The surface covered by this nanobody consisted of one face of a helix, a neighbouring stretch of largely hydrophobic β-strand, and the loops at either end of that strand. It belonged to an alkylated DNA repair dioxygenase from Cyanophyceae. All structures and binding effects here were computed, not measured, and may be mistaken.

Target sequence: MPSGKLFNCQMTSCGELGWISDIKGYRYSETHPNGKSWIPMPEMINNLAKDLASQIGESAYHPQTCLINYYQKGGKLGLHQDNSEKNLKPAIISISLGDDAIFLMGGNKRNFPTQEILLKSGDILILHGNSRLAFHGIKKIIPGTSSLLRNGGRLNLTIRQVY

Starting nanobody, numbered sequentially rather than by an antibody scheme: QVQLQESGGGLEQAGDSLRLSCAASGLTSSAFLSGWFRQAPGKEREFVAYIFSNGTFTYYTNSVKGRFTISRDNAKNTVYLQMNSLKPEDTAVYYCARKPMGSSVILLRRFDYWGQGTQVTVSS

Backbone model:
């Protein structure tokens, strides 16, 4: 993640595109670093994202990637923008599963004040319009607040259209 | 002032059907997520069904799939819950709720407007 630091967090992708971070920089790619296609986005997730986007006026929304972040105890994600998409107008749709997290929501600049939002298992957070490029992050995970994940932690699915 | 009013609750026998209505007034936005929730005695309030104001998508909790249908009539500003094949475990106070979808940041756990509730009782 550009300008955001991950701590005790593993990441992968599913869908048409996946996120790659290597010596060439950060990018979306049709091909996983192992040479194979990414695992397809589950149809339920694809359909949910399209339906939510249509309700907020984005009837042509095309889910191309789902970033999957697994936060272990002590997991954090530093304040950052989601600005690597070629098309920055489509909404970002985030699904939280597992332990609670303190989400930080800021403004258009890194040094703007942030507010804390408690995200619980099953929550869906949508960033669109004037908030699409807001700085945000995960301050901390609250261990033991969900039994959904056998080994604990928090799983986050972030659906995006790239192009 | 937004107000939601449920109606249609009552006493039914297992296997019967019942239709709940939720009429809304005082709304100024055309884009909403509408939902039904229920609370049995001594239990936490639980999700039953959602529908968006454009009508293109519905969601149901697993225990009611295939038996309950959520629908809407935007001209009457009313959302319905058709409850078929009722079971004693469907006994609860049923609440309707709405979430405006016009904000640039939307959290779909908390609904902003709630009705007073209507009692549904299903006897065996």
């Amino acid at each position: 993640m550009p300008s955001g630091k991950l701590f005790n967090c593993q990441m992968t992708s599913c869908g048409e595109l996946g996120w790659i971070s290597d010596i060439k920089g950060y990018r979306y790619s049709e091909t996983h670093p192992n040479g194979k296609s990414w695992i397809p986005m589950p149809e339920m997730i694809n359909n949910l994202a399209k339906d939510l986007a249509s309700q907020i006026g984005e009837s042509a929304y095309h889910p191309q990637t789902c970033l999957i972040n697994y936060y272990q105890k002590g997991g954090k994600l530093g304040l950052h923008q989601d600005n690597s998409e070629k098309n920055l107008k489509p909404a970002i749709i985030s699904i939280s599963l597992g332990d609670d997290a303190i989400f930080l929501m800021g403004g258009n600049k890194r040094n703007f004040p942030t507010q804390e939002i408690l995200l619980k298992s099953g929550d869906i957070l949508i960033l669109h319009g004037n908030s699409r490029l807001a700085f945000h992050g995960i301050k901390k995970i609250i261990p033991g607040t969900s039994s959904l994940l056998r080994n604990g932690g928090r799983l986050n699915l972030t659906i995006r259209q790239v192009y | 002032q937004v107000q939601l009013q449920e109606s249609g609750g009552g006493l039914e026998q297992a296997g019967d059907s019942l239709r709940l209505s939720c009429a809304a007034s005082g709304l100024t936005s055309s884009a909403f997520l509408s939902g039904w929730f229920r609370q049995a005695p001594g239990k936490e309030r639980e999700f039953v069904a959602y529908i968006f104001s454009n009508g293109t998508f519905t969601y149901y909790t697993n225990s009611v799939k295939g038996r309950f249908t959520i629908s809407r009539d935007n001209a009457k500003n009313t959302v319905y819950l058709q409850m078929n094949s009722l079971k004693p475990e469907d006994t609860a106070v049923y609440y309707c709720a709405r979430k405006p979808m016009g904000s640039s940041v939307i959290l779909l756990r908390r609904f902003d407007y709630w009705g007073q509730g209507t009692q549904v009782t299903v006897s065996s």

At the start, the binder's CDR2 lay against the helix, with F52, F57 and Y59 together covering target L48, D51, L52 and Q55. CDR3 ran alongside the strand, where binder S104, I106 and L108 formed backbone hydrogen bonds with target H128, I126 and I124, respectively. Binder R109 made a salt bridge to target D123. Each round mutated the parent sequence, meaning the best design up to that point.

Round 1 tested V105M in CDR3, and predicted binding strength seemed about level with the parent sequence. The valine had touched only target L127, whereas the longer methionine also reached I117, L125 and the target's own M105. Elsewhere, binder S104 met target N130 and binder Y59 left target L48. The wider hydrophobic contact brought no clear benefit, and the mutation was not kept.

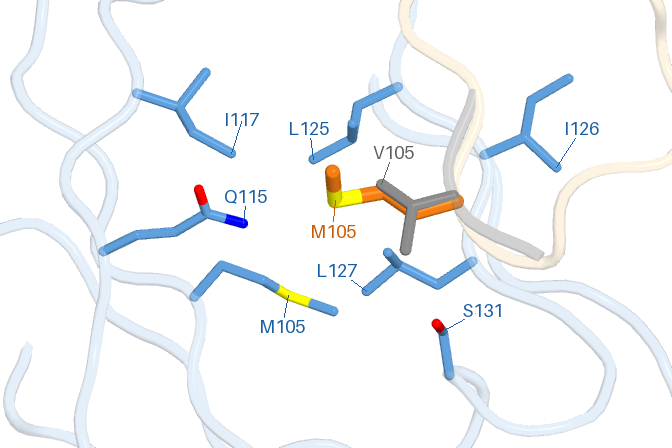
V105M, with the old side chain gray, the new one orange, and target residues including M105, I117, L125 and L127 blue. Each close-up shows one of several predicted models, with close polar atoms joined by dashes; the text counts only contacts that most of the models share.

In round 2, variant F32T/L107F/L108V showed a large loss in predicted affinity. In the parent sequence, CDR1 residue F32 had grazed target Q55, while in CDR3, L107 had rested against target D123 and L108 against target L52 and I124. The variant could not be placed reliably. Reshaping adjacent leucines may have spoiled the fit along the strand, but no single mutation could be blamed.

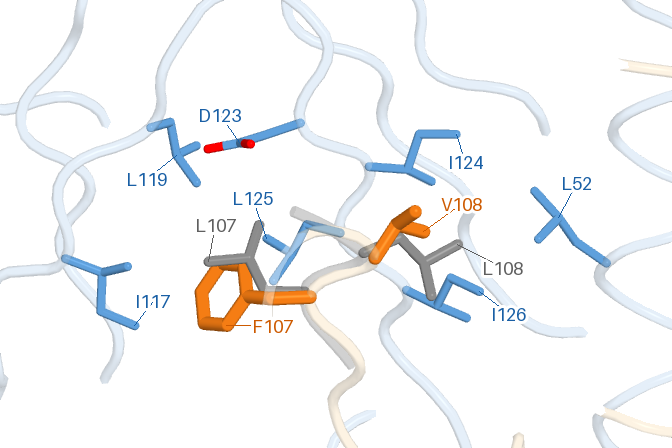
L107F and L108V near target L52, L119, D123 and I124.

In round 3, V105L/I106L made for a worse predicted binder. Binder L105 reached target M105 and L125 as well as L127, and L106 kept the backbone bond to target I126 while adding packing there. In CDR2, however, N54, F57 and Y59 lost their respective contacts with target S54, D51 and L48. The closer fit at the strand may have come at the expense of the helix.

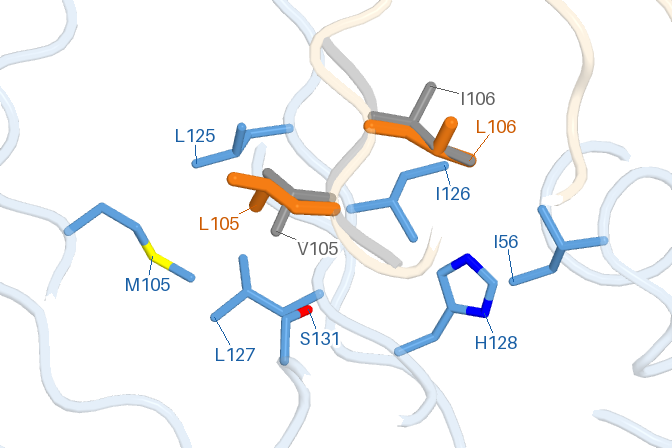
V105L and I106L near target M105, L125, I126 and L127.

The F52R/F57V mutations of round 4 were predicted to compromise affinity severely. Both CDR2 rings had lain on the helix, F52 over target L52 and Q55, and F57 over target L48 and D51. No dependable model of the complex emerged. A charge beside the helix leucines, together with a much shorter side chain at binder position 57, plausibly left that face poorly covered.

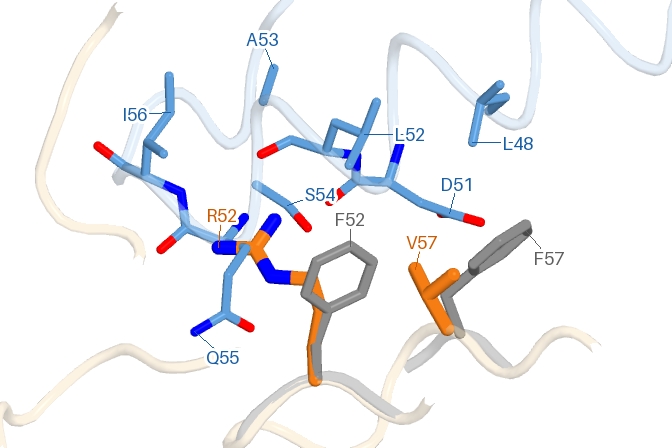
F52R and F57V, laid onto the earlier design's pose, near target L48, D51, L52 and Q55.

With N54K/F57L/V105M in round 5, binding was expected to increase relative to the parent sequence. In CDR2, N54 had hydrogen-bonded to target S54, while K54 instead bonded through its backbone to target Q55, and binder S53 lost a bond to that glutamine. L57 preserved the contacts with target L48 and D51, suggesting that a ring was unnecessary there. Binder M105 again extended beyond target L127 to M105, I117 and L125. Since V105M alone had been neutral, the gain seemed to need at least one CDR2 mutation. This variant became the parent sequence.

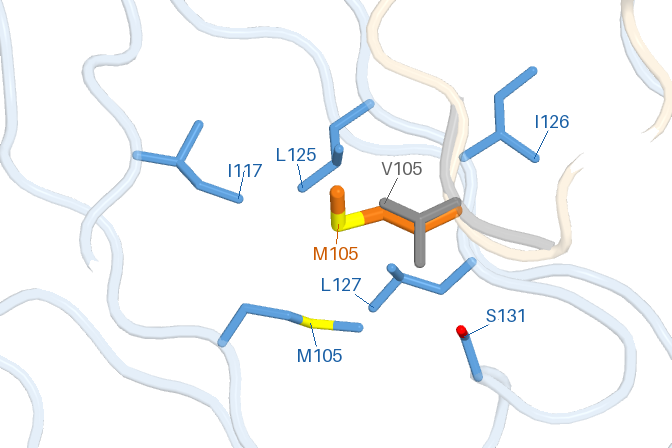
V105M near target M105, I117, L125 and L127.

The takeaway for L107S/R110N in round 6 was that predicted binding deteriorated sharply. In CDR3, L107 had lain against target D123, and R110 had only brushed target I117. The variant had no trustworthy placement. A small polar serine would cover the mostly hydrophobic strand poorly, although losing the arginine could also have mattered.

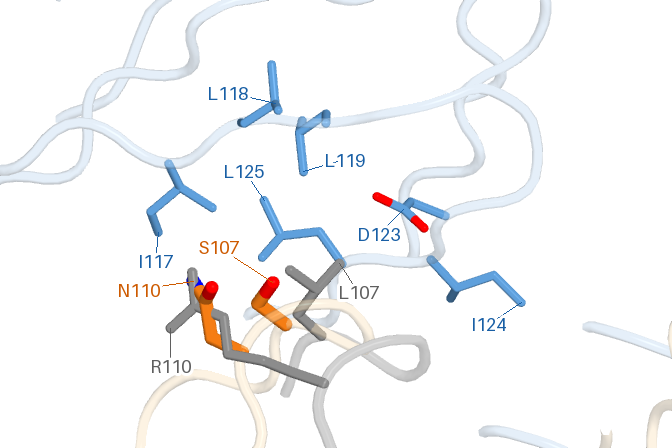
L107S and R110N near target I117, L119, D123 and L125.

In round 7, modelled binding strength for A31N/G55D seemed higher than for the parent sequence. A31 in CDR1 and G55 in CDR2 had scarcely reached target Q55. Now N31 hydrogen-bonded to its backbone, and D55 also formed a hydrogen bond with it. Binder K54 and L57 settled against the same glutamine, with K54 trading its earlier bond for one to the backbone of target S54. Supplying polar partners around target Q55 probably helped, though the mutations were not separated. Both were carried forward.

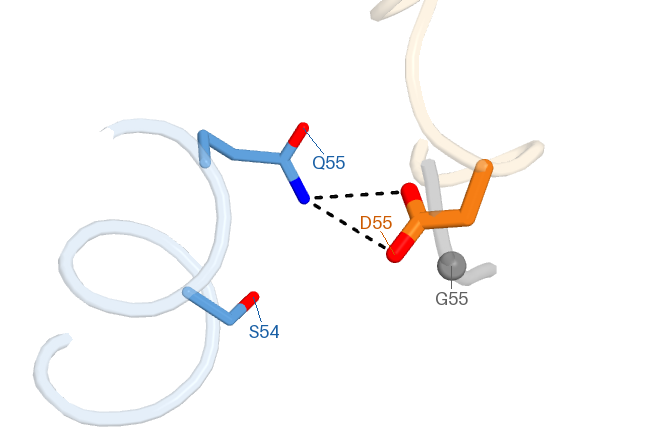
G55D beside target S54 and Q55.

Variant F52Y/D55Y/S104N, in round 8, gave a large loss in computed affinity. Binder F52 had covered target L52 and Q55, and D55 had bonded to Q55. In CDR3, S104 had fitted closely into the target loop from H128 to S131, with hydrogen bonds at both ends. Every replacement was larger, so crowding was a possible cause, but the variant's position was too uncertain to confirm it.

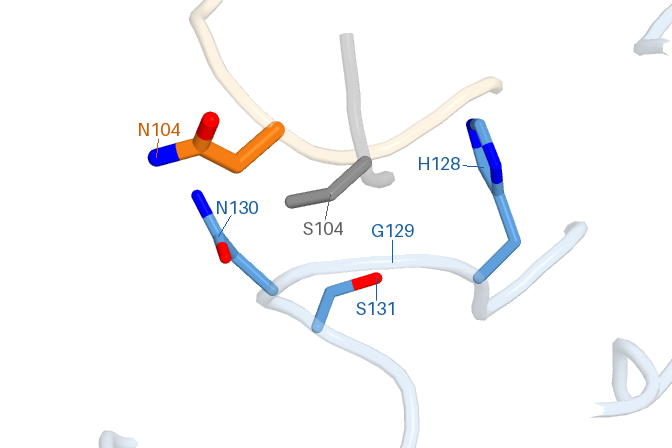
S104N beside target H128, G129, N130 and S131.

In round 9, K99L near the start of CDR3 made for a worse binder in the prediction. Neither side chain held a lasting contact with the target. Binder L57 lost target Q55, while Y59 gained a hydrogen bond to target D51 and L108 touched target L52. These mixed shifts did not explain the decline, and the lysine stayed.

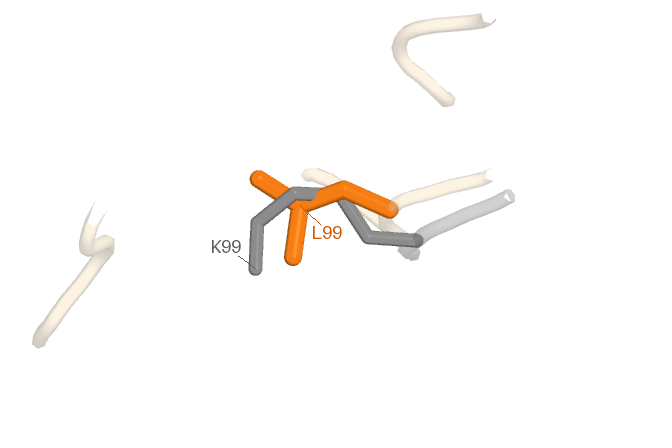
K99L, with no target residue close enough to be drawn.

The Y59V/R109K mutations of round 10 heavily compromised predicted affinity. CDR2 residue Y59 had rested on target L48 and L52. In CDR3, R109 had combined its salt bridge to target D123 with packing against K120 and a hydrogen bond to the L118 backbone. No reliable complex was obtained. Lysine retained the charge but lacked arginine's broad hydrogen-bonding group, and valine lacked tyrosine's reach, so either could have contributed.

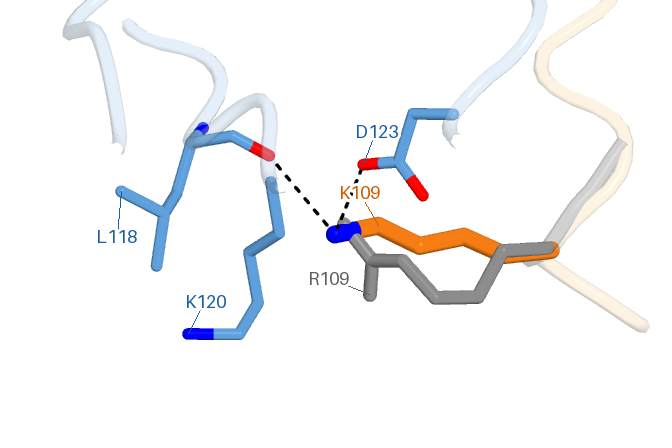
R109K near target L118, K120 and D123.

Once F111M was introduced in round 11, binding was expected to increase. Neither residue at this CDR3 position made a persistent target contact, but framework residue E44 gained a salt bridge to target K120. The effect was presumably indirect, perhaps through a change in how CDR3 sat against the nanobody's own framework. F111M joined the parent sequence.

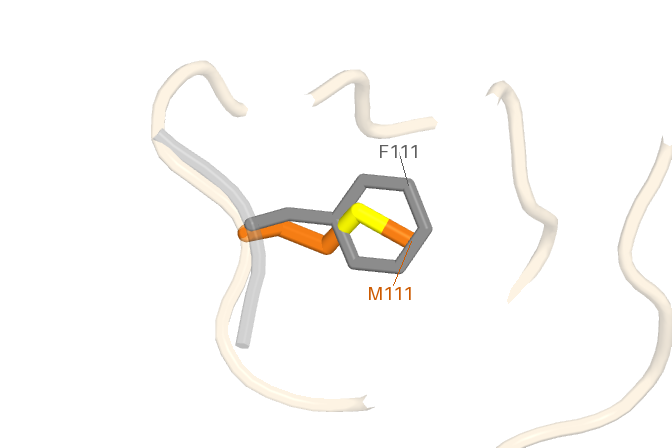
F111M, with no target residue near enough to appear.

For D55Y/M101I in round 12, the takeaway was that computed binding deteriorated greatly. Binder D55 had hydrogen-bonded to target Q55, while M101 in CDR3 had only skimmed target Q55 and I56. The variant could not be positioned with confidence. D55Y had also been present in round 8, which cast suspicion on a bulky ring there without isolating it.

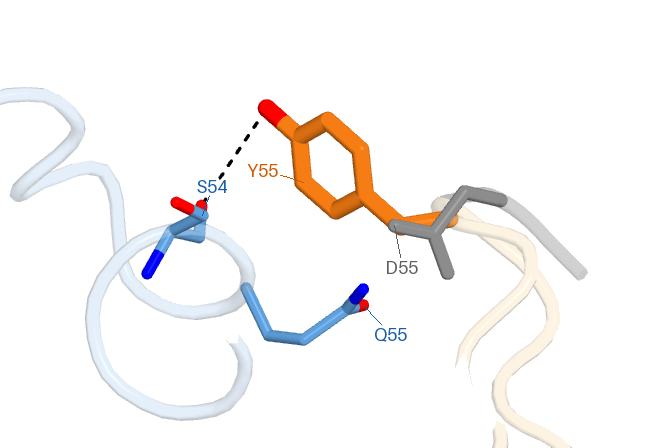
D55Y beside target S54 and Q55.

In round 13, predicted binding strength for Y59G seemed far lower than for the parent sequence. The tyrosine had covered target L48 and L52, and glycine left no side chain to do so. Binder E44, L57 and L107 also lost their respective contacts with target K120, Q55 and L119, although L108 gained target L52. This single mutation suggested that the ring helped seat the nanobody on the helix.

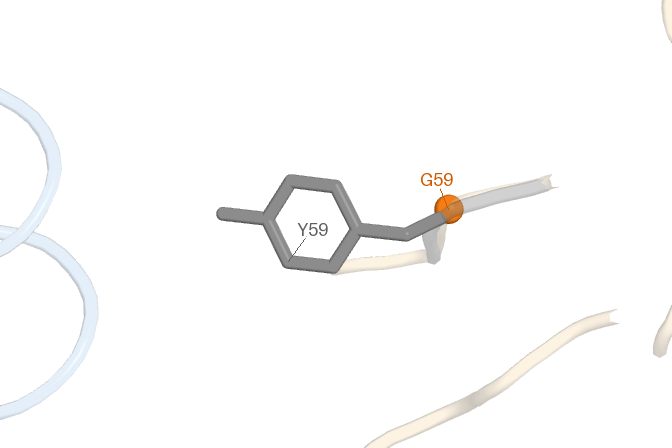
Y59G, with the old binder laid onto the new pose and no target residue close enough to be drawn.

Variant L108W, evaluated in round 14, showed a large loss in predicted affinity. The leucine had lain against target I124 while their backbones hydrogen-bonded. With tryptophan, no convincing bound arrangement was found. The indole was probably too large for the space between the target's strand and helix.

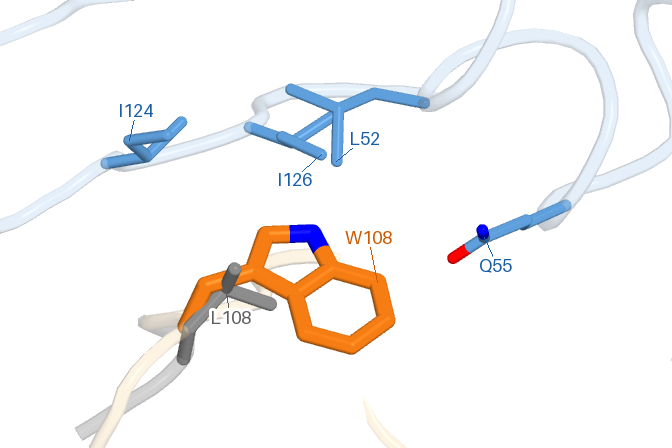
L108W near target L52, Q55, I124 and I126.

In round 15, M105V/L107N made for a much worse modelled binder. Returning to valine kept target L127 but gave up target M105, I117 and L125. Binder N107 touched target L125 in place of the leucine's L119 and D123. Binder S104 also lost target N130, and R109 lost its bond to the target L118 backbone. Both mutations removed hydrophobic surface from CDR3, a likely source of the decline.

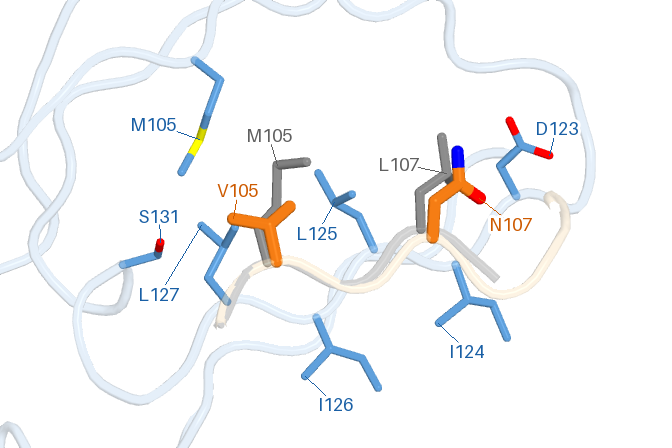
M105V and L107N near target M105, D123, L125 and L127.

The L107N mutation alone, in round 16, compromised predicted affinity, though less severely. Asparagine made only glancing contact where leucine had lain against target L119 and D123. Binder R109 lost its contacts with target L118 and K120, and the salt bridge from binder E44 disappeared, although F52 and L108 picked up target L52. Leucine therefore seemed to support the neighbouring polar contacts. Comparison with round 15 also implied that binder M105 was useful in this background, despite its neutral showing in round 1.

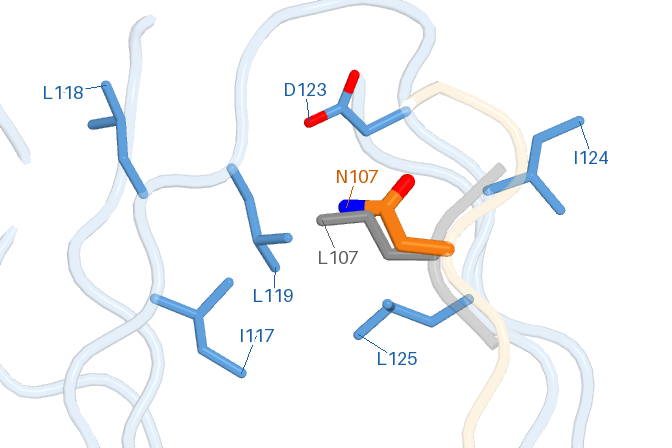
L107N near target L118, L119, D123 and L125.

With L57R/Y59V/L107N in round 17, binding was expected to fall far below that of the parent sequence. Binder L57 had contacted target D51 and Q55, Y59 the helix leucines, and L107 target L119 and D123. The variant's placement was unresolved. The drop exceeded that for L107N alone, suggesting an added cost from disturbing CDR2 on the helix.

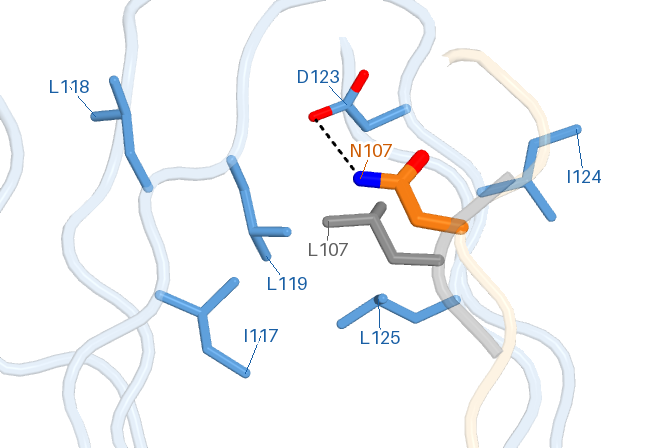
L107N near target I117, L119, D123 and I124.

The takeaway for Y59K in round 18 was that predicted binding deteriorated steeply. Lysine did not maintain the tyrosine's contacts with target L48 and L52, and the bridge from binder E44 to target K120 was lost. Together with Y59G, this suggested that the site needed a broad, mostly nonpolar face, which a flexible charged chain could not supply.

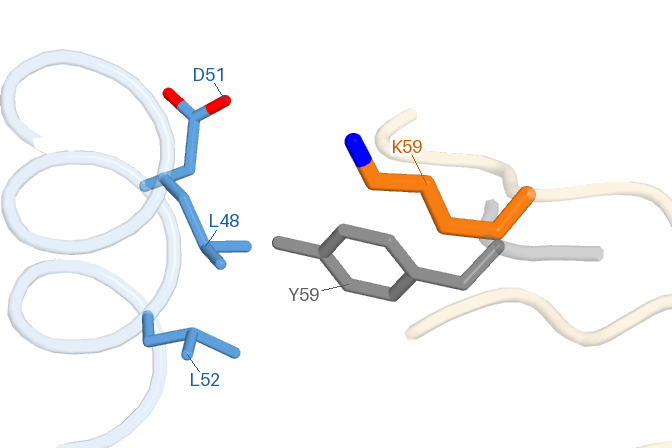
Y59K near target L48, D51 and L52.

The best design overall came from round 11 and carried A31N/N54K/G55D/F57L/V105M/F111M. It was predicted to bind far better than the starting nanobody, and its interface was modelled with confidence.

Final sequence: QVQLQESGGGLEQAGDSLRLSCAASGLTSSNFLSGWFRQAPGKEREFVAYIFSKDTLTYYTNSVKGRFTISRDNAKNTVYLQMNSLKPEDTAVYYCARKPMGSSMILLRRMDYWGQGTQVTVSS

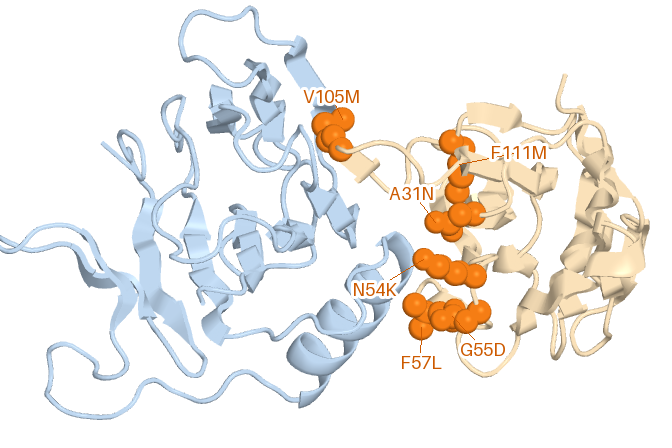
The whole final complex, with the target pale blue, the binder pale orange, and side chains that differ from the start as orange spheres.

Taken together, the predictions favored a binder that held both helix and strand. At the helix, they favored aromatic Y59 over target L48 and L52, nonpolar F52 and L57 alongside, and the hydrogen-bonding pair N31 and D55 around target Q55, with K54 against it. At the strand, they favored CDR3 backbone pairing supported by small S104, long hydrophobic M105, leucines at 107 and 108, and R109 facing target D123. Binder M111 appeared to help indirectly, accompanied by the salt bridge from E44 to target K120.

The clearest changes to avoid in the binder, judging from single-mutation predictions, were glycine or lysine at 59, polar asparagine at 107, bulky tryptophan at 108, and leucine in place of K99. Arginine or tyrosine at 52, tyrosine at 55, asparagine at 104 and lysine at 109 were disfavored only in combinations, so their individual costs remained uncertain.